The starting design was a 64-residue minibinder that laid two helices against its target, a DUF3368 domain-containing protein from Terriglobia.

Target sequence: MIAVADTSPISYLVVIREIDLLPKLFAQVVVPRAVIAELLHEDAPEAVRGWASKLPPWISAQDNPVGLTVGMEKLQAGEQAAILLAESIAADMILIDEKSARRVASDRGLRVTGTLGVLGEAAARGLVELAPAIDRLRKTNFRYSPALLKAALDRYGHR

Starting binder: SKELKERRTKEALEFIENFNKAPEEEKREKRRKGEKVDEEDVQDQKEDLKAFLTFMLYSLQQIQ

Predicted structure:
Amino acid sequence: MIAVADTSPISYLVVIREIDLLPKLFAQVVVPRAVIAELLHEDAPEAVRGWASKLPPWISAQDNPVGLTVGMEKLQAGEQAAILLAESIAADMILIDEKSARRVASDRGLRVTGTLGVLGEAAARGLVELAPAIDRLRKTNFRYSPALLKAALDRYGHR
Amino acid sequence: SKELKERRTKEALEFIENFNKAPEEEKREKRRKGEKVDEEDVQDQKEDLKAFLTFMLYSLQQIQ
């Protein structure tokens, strides 16, 4: 299973110290250089910049694809690059958290998930304790549906 | 294994059923109280559910 990752899921997984779930869930994790540039930005959390300055060997960093960005002009550069890259390599999954980017990716035929989807699948496999991971996520500025979070904890949060 | 796939599939289906019931029950309760229902929030919750489940359902298809 090949995943292309946008900036937001990487940032939140790094901050909550669950980034090492990705190589357990995916055979390949591919990241465009535009996303790497965003992770290294001076406004990014120090933990995220530190992580991005020495990428793990299981990250496949790839050049931004050349392609038409019609209909994506309002998206961040990392999101545009991630969508084009996922199409170019026929990725099984794209990891995006932002609503507008998710709608664009879905309309283009991509399978879309994000930070909570990664945590939910990892919990279903027994790779993470969902409740403590969510407690760490709540300490960030991550935006979530309270109803979804509660339902996920009720079903998958048991240890 | 077939048993693992069946168990996880049942869990996911029960999760979906229970999640879908809660918004409709909440809308009925608001209408009974005379409160306004925000349909944009309900749509956002459905989209969030879809994104949450996309990986889980795709993973279930890969279990042998």

The binder's first helix rested Phe15 and Phe19 on the target helix spanning Ala147 to Tyr156. Its second helix set Phe52, Phe55, Met56 and Tyr58 on a largely nonpolar surface, while Asp44, Glu47 and Asp48 paired with the target's Lys99, Arg103 and Arg102, respectively. All structures and binding changes described here are computational predictions, not experimental observations. Each mutant was made from the best design at that point, called the parent.

Phe19Ile with Ala51Glu was predicted to reduce affinity sharply relative to the parent. On the first helix, Ile19 kept the target's Leu148 but traded Ala147 for Ala151. On the second, Glu51 gained a salt bridge to the target's Arg102 and hydrogen bonds to its Gly114 and Gly117 backbone, yet came close to its Asp97. Charge repulsion or the missing aromatic ring could have been responsible, and neither substitution was kept.

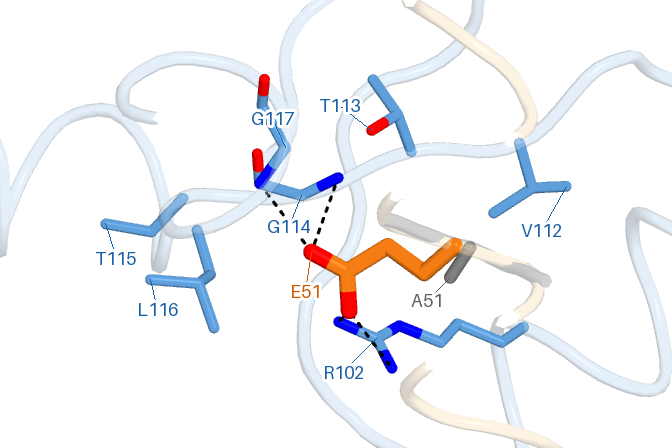
Ala51Glu beside target Arg102, Thr113, Gly114 and Gly117, with the old side chain gray, the new one orange and target residues blue. Each close-up shows one of several predicted models, with close polar atoms joined by dashes; only those that persist from model to model count as bonds in the text.

For Pro23Leu, the computed verdict was beneficial. The proline, in the first helix, had made no lasting contact, whereas leucine reached the target's Ala147. Nearby, binder Asn18 settled against target Ala151, and binder Ala22 against target Ala147 and Lys150, although Phe52 left the target's Ala152. Proline lacks the backbone amide hydrogen that helices use, so replacing it may have helped this whole stretch sit down. This mutant became the parent.

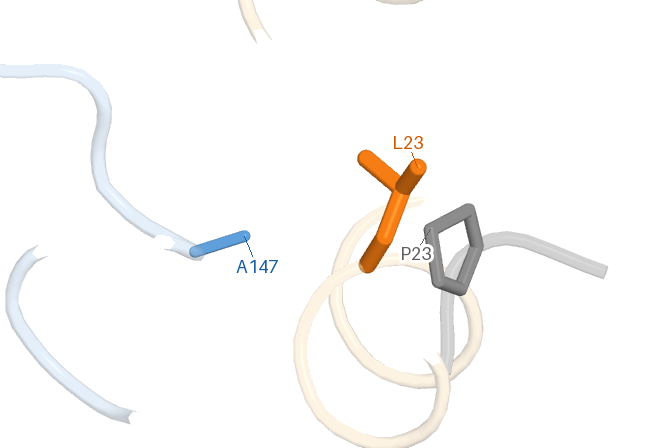
Pro23Leu beside target Ala147.

Phe19Val with Thr54Phe merited a look because it severely impaired modelled binding. Valine, like isoleucine before it, shifted from the target's Ala147 to Ala151. On the second helix, Thr54 had touched the target's Arg111 and Val112 and hydrogen-bonded to the latter's backbone; phenylalanine retained only Arg111. A bulky ring may fit poorly against that loop, and β-branched residues may replace Phe19 poorly, but the two effects were not separated. The parent stayed.

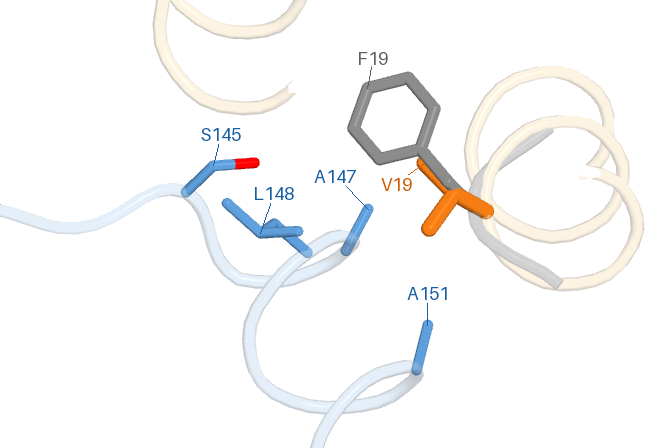
Phe19Val near target Ala147, Leu148 and Ala151.

The Asn18Leu and Leu60Ile substitutions together boosted predicted affinity. Asn18 had touched the target's Ala151, and leucine extended that contact to Arg155, while binder Phe15 picked up target Tyr156. Position 60, on the second helix, had no steady partner before or after. Leucine favors helices and suits both an alanine methyl and an arginine's aliphatic stem, which offers a plausible explanation, though it was not tested alone. Both substitutions were carried forward.

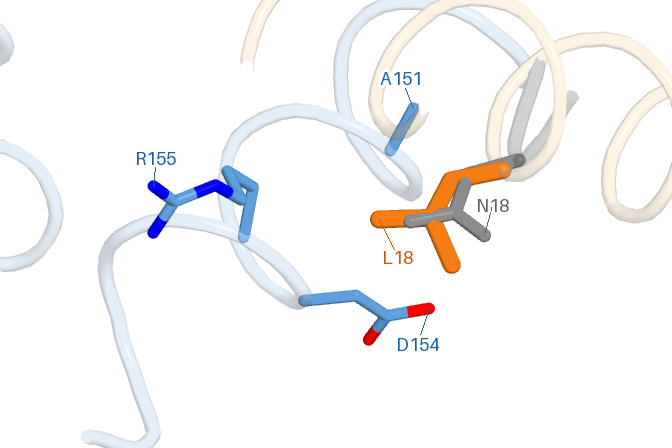
Asn18Leu near target Ala151, Asp154 and Arg155.

Computed binding by the Gln45Asp mutant resembled that of the parent. On the second helix, glutamine had lain against the target's Ser145 and hydrogen-bonded to its Ala147 backbone. The shorter aspartate bonded to Ser145 instead, apparently an even exchange, and was not kept.

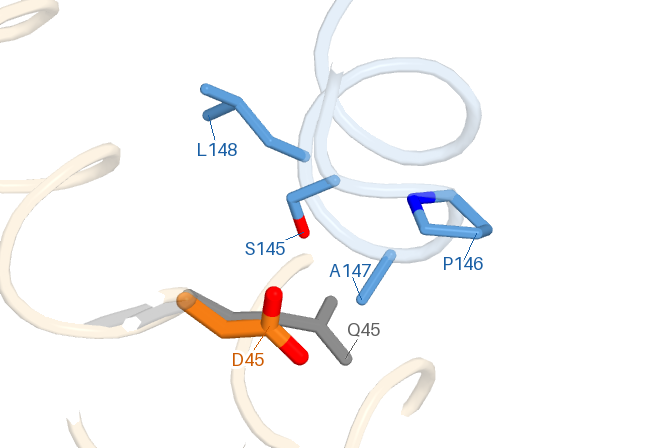
Gln45Asp near target Ser145, Pro146 and Ala147.

Glu40Ile with Ala51Ser was predicted to preserve affinity, leaving the parent in place. Isoleucine gave up the second helix's salt bridge from position 40 to target Lys99. Serine kept alanine's hydrogen bond to target Thr113, which is made by the binder's backbone and so needs no particular side chain.

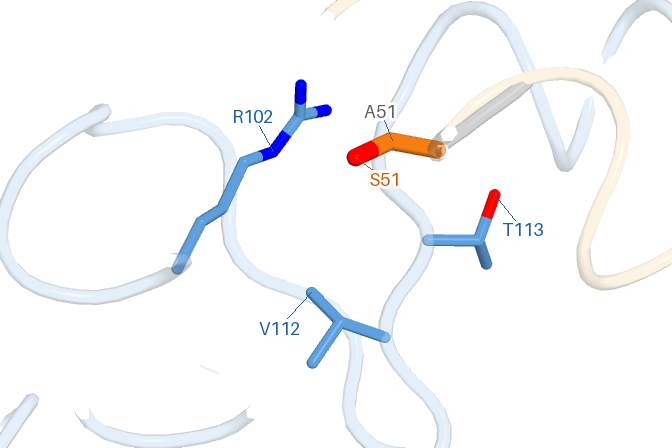
Ala51Ser near target Arg102, Val112 and Thr113.

Leu18Tyr came out as inconsequential in the calculation. Tyrosine held leucine's contacts with the target's Ala151 and Arg155 and added Asp154, while the bridge from binder Glu47 to target Arg103 disappeared. Leucine seemingly covered the useful surface already, and it stayed.

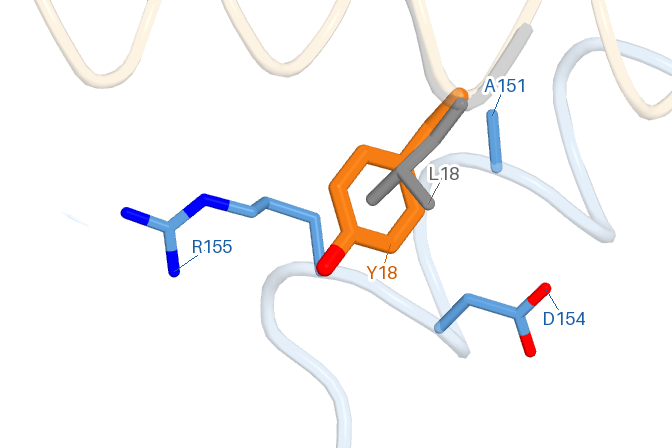
Leu18Tyr near target Ala151, Asp154 and Arg155.

Glu11Asp with Glu26Asp was of interest because it left predicted binding unmoved. Both shortened an acidic side chain on the first helix. Asp11 still lay against the target's Arg155 and formed the salt bridge, while Asp26 lost only a glancing approach to target Pro146 and Ala147. The parent was retained.

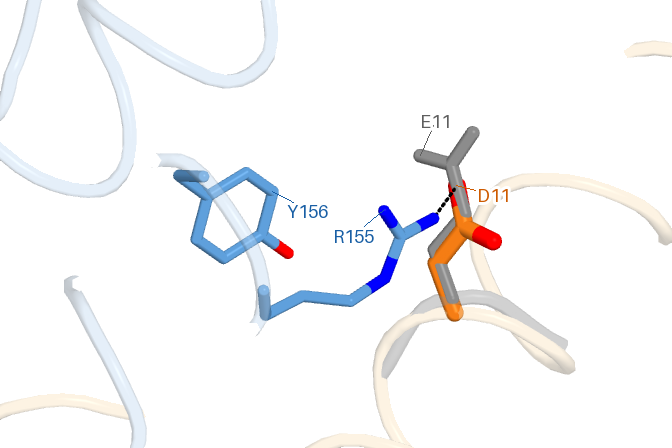
Glu11Asp near target Arg155 and Tyr156.

The Gln45Glu and Tyr58Phe pair spared modelled affinity without displacing the parent. Glu45 kept glutamine's contacts, adding a hydrogen bond to target Ser145 and contact with Pro146. Phe58 lost the hydroxyl's bond to target Asp92 but still sat among the target's Met1, Asp92, Met93 and Arg111. The ring may therefore matter more than the hydroxyl, unless the two substitutions offset each other.

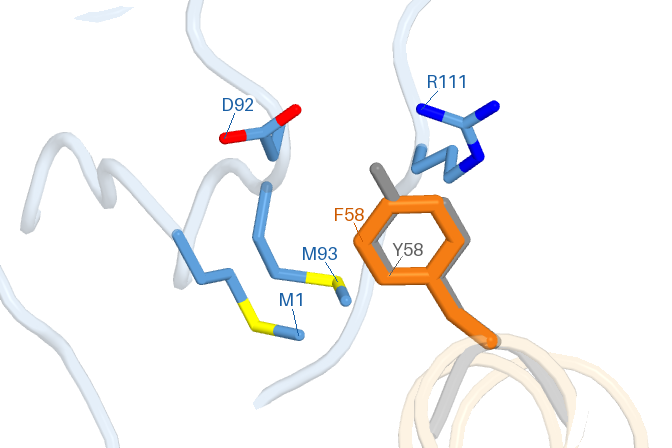
Tyr58Phe among target Met1, Asp92, Met93 and Arg111.

With Glu11Asp and Ala51Ile, expected binding was close to the parent's, and neither was adopted. Asp11 again held target Arg155. Ile51 added packing against the target's Arg102, Val112 and Thr113, but binder Glu40, Glu47 and Asp48 lost bridges to target Lys99, Arg103 and Arg143. Position 51 evidently had room for a larger side chain, so bulk there seems an unlikely explanation for the mutant containing Ala51Glu.

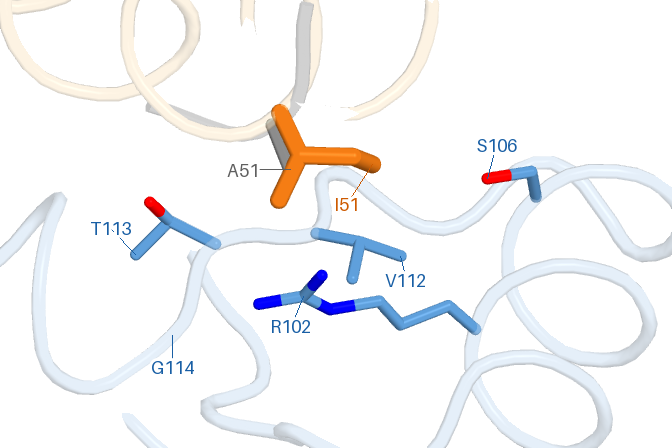
Ala51Ile near target Arg102, Val112 and Thr113.

Phe55Gln was predicted to reduce affinity greatly and was discarded. From the second helix, phenylalanine had nestled among the target's Met1, Leu25, Phe26, Met93, Thr113, Val118 and Glu121. Glutamine touched only Met93, and salt bridges from binder Asp44, Glu47 and Asp48 also fell away. A flexible polar amide presumably could neither fill this mostly hydrophobic pocket nor repay the cost of leaving water.

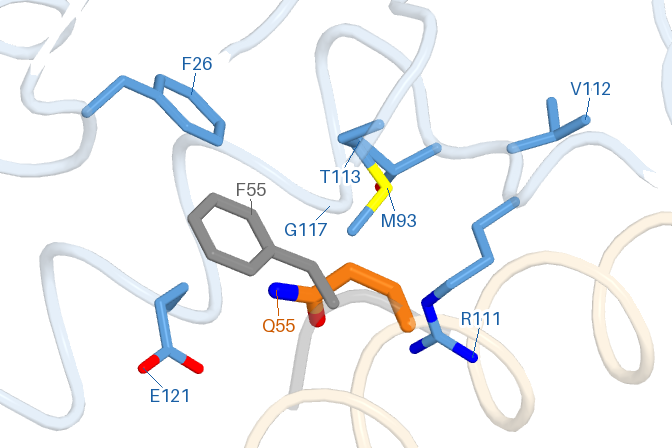
Phe55Gln among target Phe26, Met93, Thr113 and Glu121.

The computed verdict on Thr54Ser was neutral, so threonine stayed. Serine lost the packing against target Arg111 and Val112 but kept the hydrogen bond to the Val112 backbone. Taken with the mutant containing Thr54Phe, this suggested that a small hydroxyl-bearing residue suits the loop and that the methyl is dispensable.

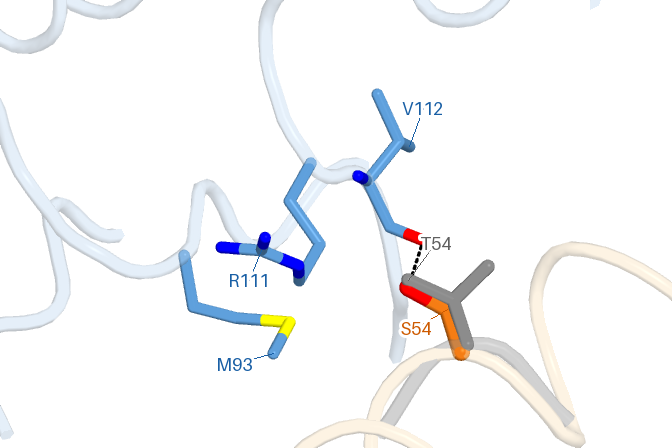
Thr54Ser near target Met93, Arg111 and Val112.

Phe15Val deserved a look because it improved predicted binding. Phenylalanine had touched the target's Leu148, Ala151, Ala152, Arg155 and Tyr156, and valine kept only Arg155, so its own contacts did not explain the gain. However, binder Glu11 now packed against and hydrogen-bonded to target Tyr156, and binder Phe52 exchanged target Gly117 for Ala152. Removing the ring may have let these neighbors settle more comfortably. This mutant became the parent.

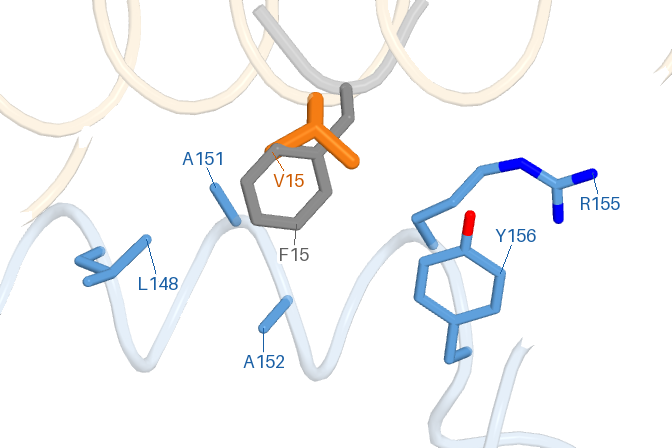
Phe15Val near target Leu148, Ala151, Ala152, Arg155 and Tyr156.

The Asp48Tyr substitution left computed affinity much as it was. Aspartate had formed a salt bridge with target Arg102 and a hydrogen bond with target Ser145. Tyrosine simply leaned on both, while binder Gln45 took up a bond to that serine. These new contacts may have compensated for the lost charge pair, and the parent stood.

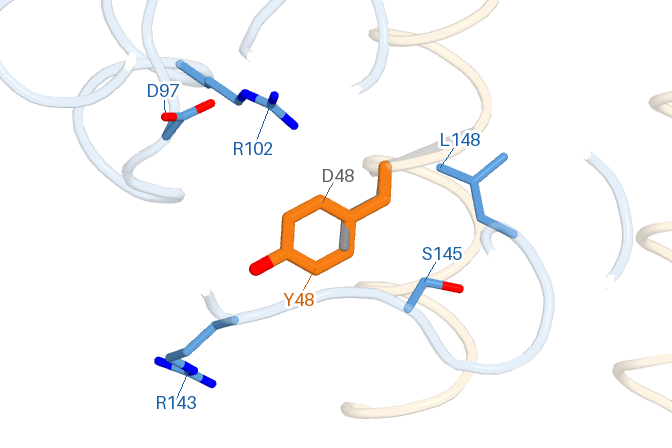
Asp48Tyr near target Arg102, Arg143 and Ser145.

Modelled binding by Asp44Tyr roughly matched the parent's. A turn earlier on the second helix, tyrosine surrendered the salt bridge to target Lys99 but lay against that lysine and Arg143. Aromatic rings get along well with long cationic side chains, which may explain the even trade. It was not carried forward.

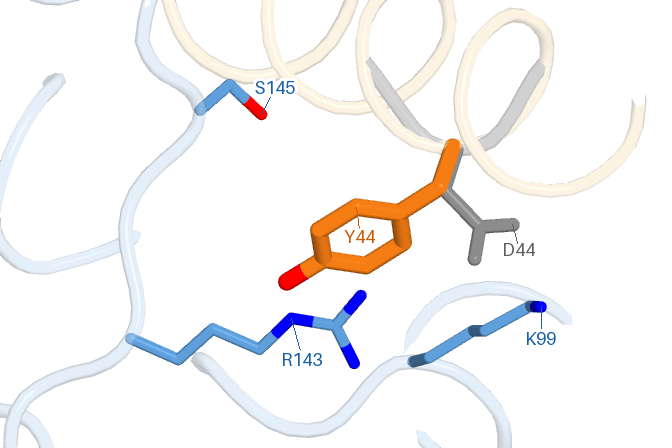
Asp44Tyr near target Lys99, Arg143 and Ser145.

Asp48Leu with Gln62Arg was expected to preserve the parent's affinity. Like tyrosine, Leu48 replaced polar bonds with packing against target Arg102 and Ser145, and binder Gln45 again bonded to the serine. Near the binder's C terminus, Arg62 firmed up a marginal contact with target Met1. Neither substitution was kept.

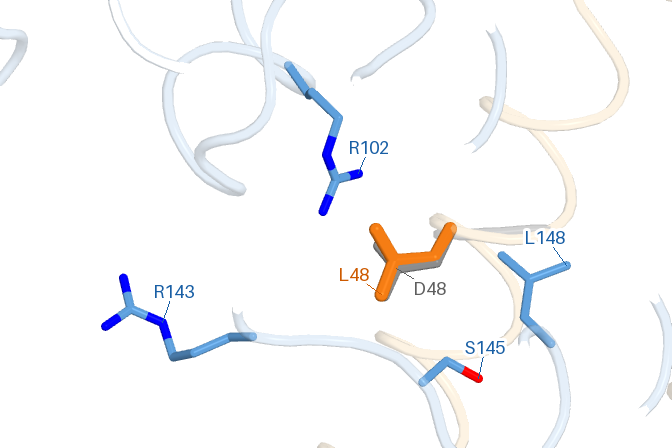
Asp48Leu near target Arg102, Ser145 and Leu148.

For Arg8Ile with Glu14Gln, the prediction was detrimental, and the parent remained. Ile8 lost arginine's salt bridge to target Glu121, though it also removed a positive charge from beside target Arg125. Gln14 stayed against target Arg155, but with a hydrogen bond in place of a salt bridge. Losing one or both of these first-helix charge pairs probably caused the decline.

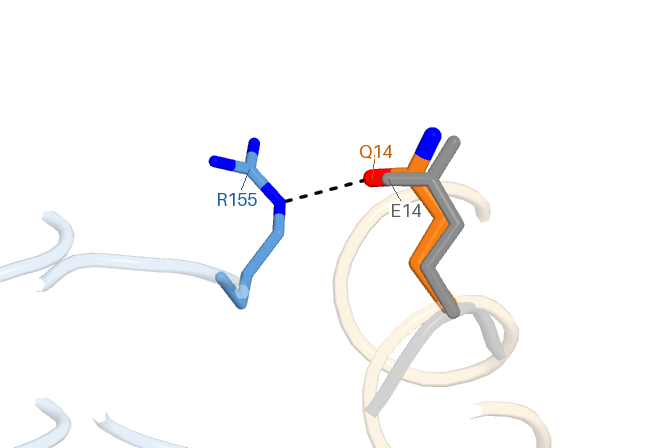
Glu14Gln beside target Arg155.

Glu40Lys was worth noting because the charge reversal hardly moved predicted binding. The bridge to target Lys99 vanished and the new lysine found no stable partner. As with the mutant containing Glu40Ile, this suggested that the bridge contributed little, perhaps because water competed for it. Glutamate stayed.

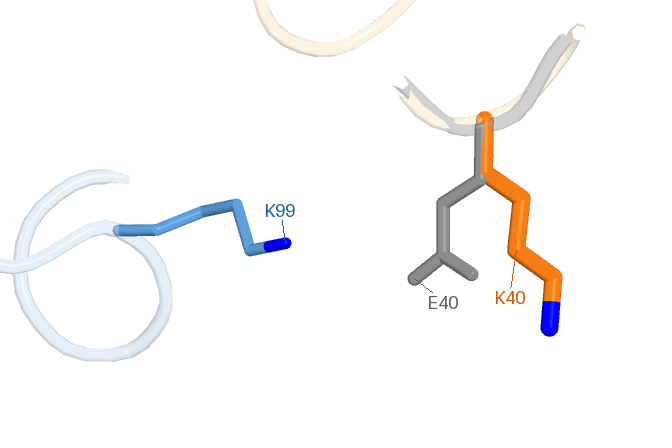
Glu40Lys beside target Lys99.

The Glu26Leu substitution made no appreciable difference to computed affinity. Glutamate had only grazed the target's Pro146 and Ala147, whereas leucine rested on both. The added nonpolar contact brought no clear gain, for reasons the contacts did not reveal, and the parent was kept.

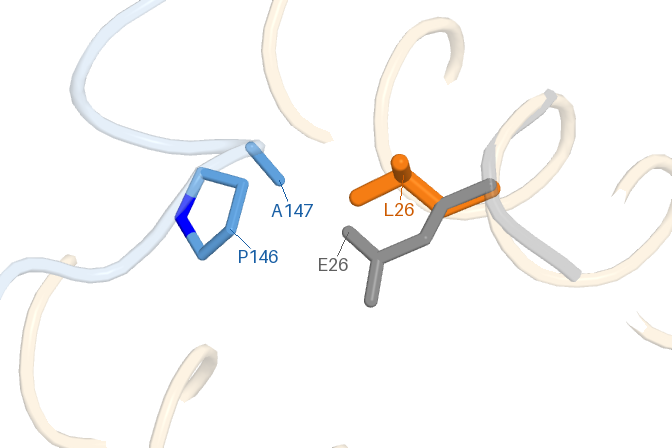
Glu26Leu beside target Pro146 and Ala147.

The best design overall carried Phe15Val, Asn18Leu, Pro23Leu and Leu60Ile. It ranked far above the start in predicted binding, and its interface was modelled with confidence.

Final binder: SKELKERRTKEALEVIELFNKALEEEKREKRRKGEKVDEEDVQDQKEDLKAFLTFMLYSIQQIQ

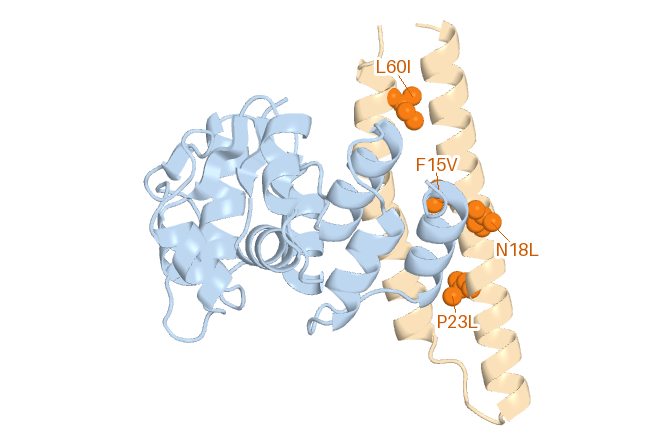
The whole final complex, with the target pale blue, the binder pale orange and side chains that differ from the start shown as orange spheres.

Against this target, the predictions favored a hydrophobic core on the binder's second helix. The clearest requirement was a large nonpolar side chain at 55, where phenylalanine filled the pocket around target Phe26, Met93 and Val118. Binder Phe52 and Met56 packed alongside but were never varied, and either tyrosine or phenylalanine served at 58. Position 54 accepted threonine or serine, and 51 took alanine, serine or isoleucine. The acids at 40, 44 and 48 could each be replaced without evident cost.

On the first helix, the predictions favored valine over phenylalanine at 15, leucine over proline at 23, and probably leucine or tyrosine at 18, all facing the target's Ala147 to Arg155 stretch. They also supported keeping binder Phe19 and the salt bridges from Arg8 and Glu14 to target Glu121 and Arg155, although that evidence came only from paired substitutions. The firmest thing to avoid was a polar replacement for Phe55, while β-branched residues at 19, glutamate at 51 and a bulky ring at 54 remained suspect.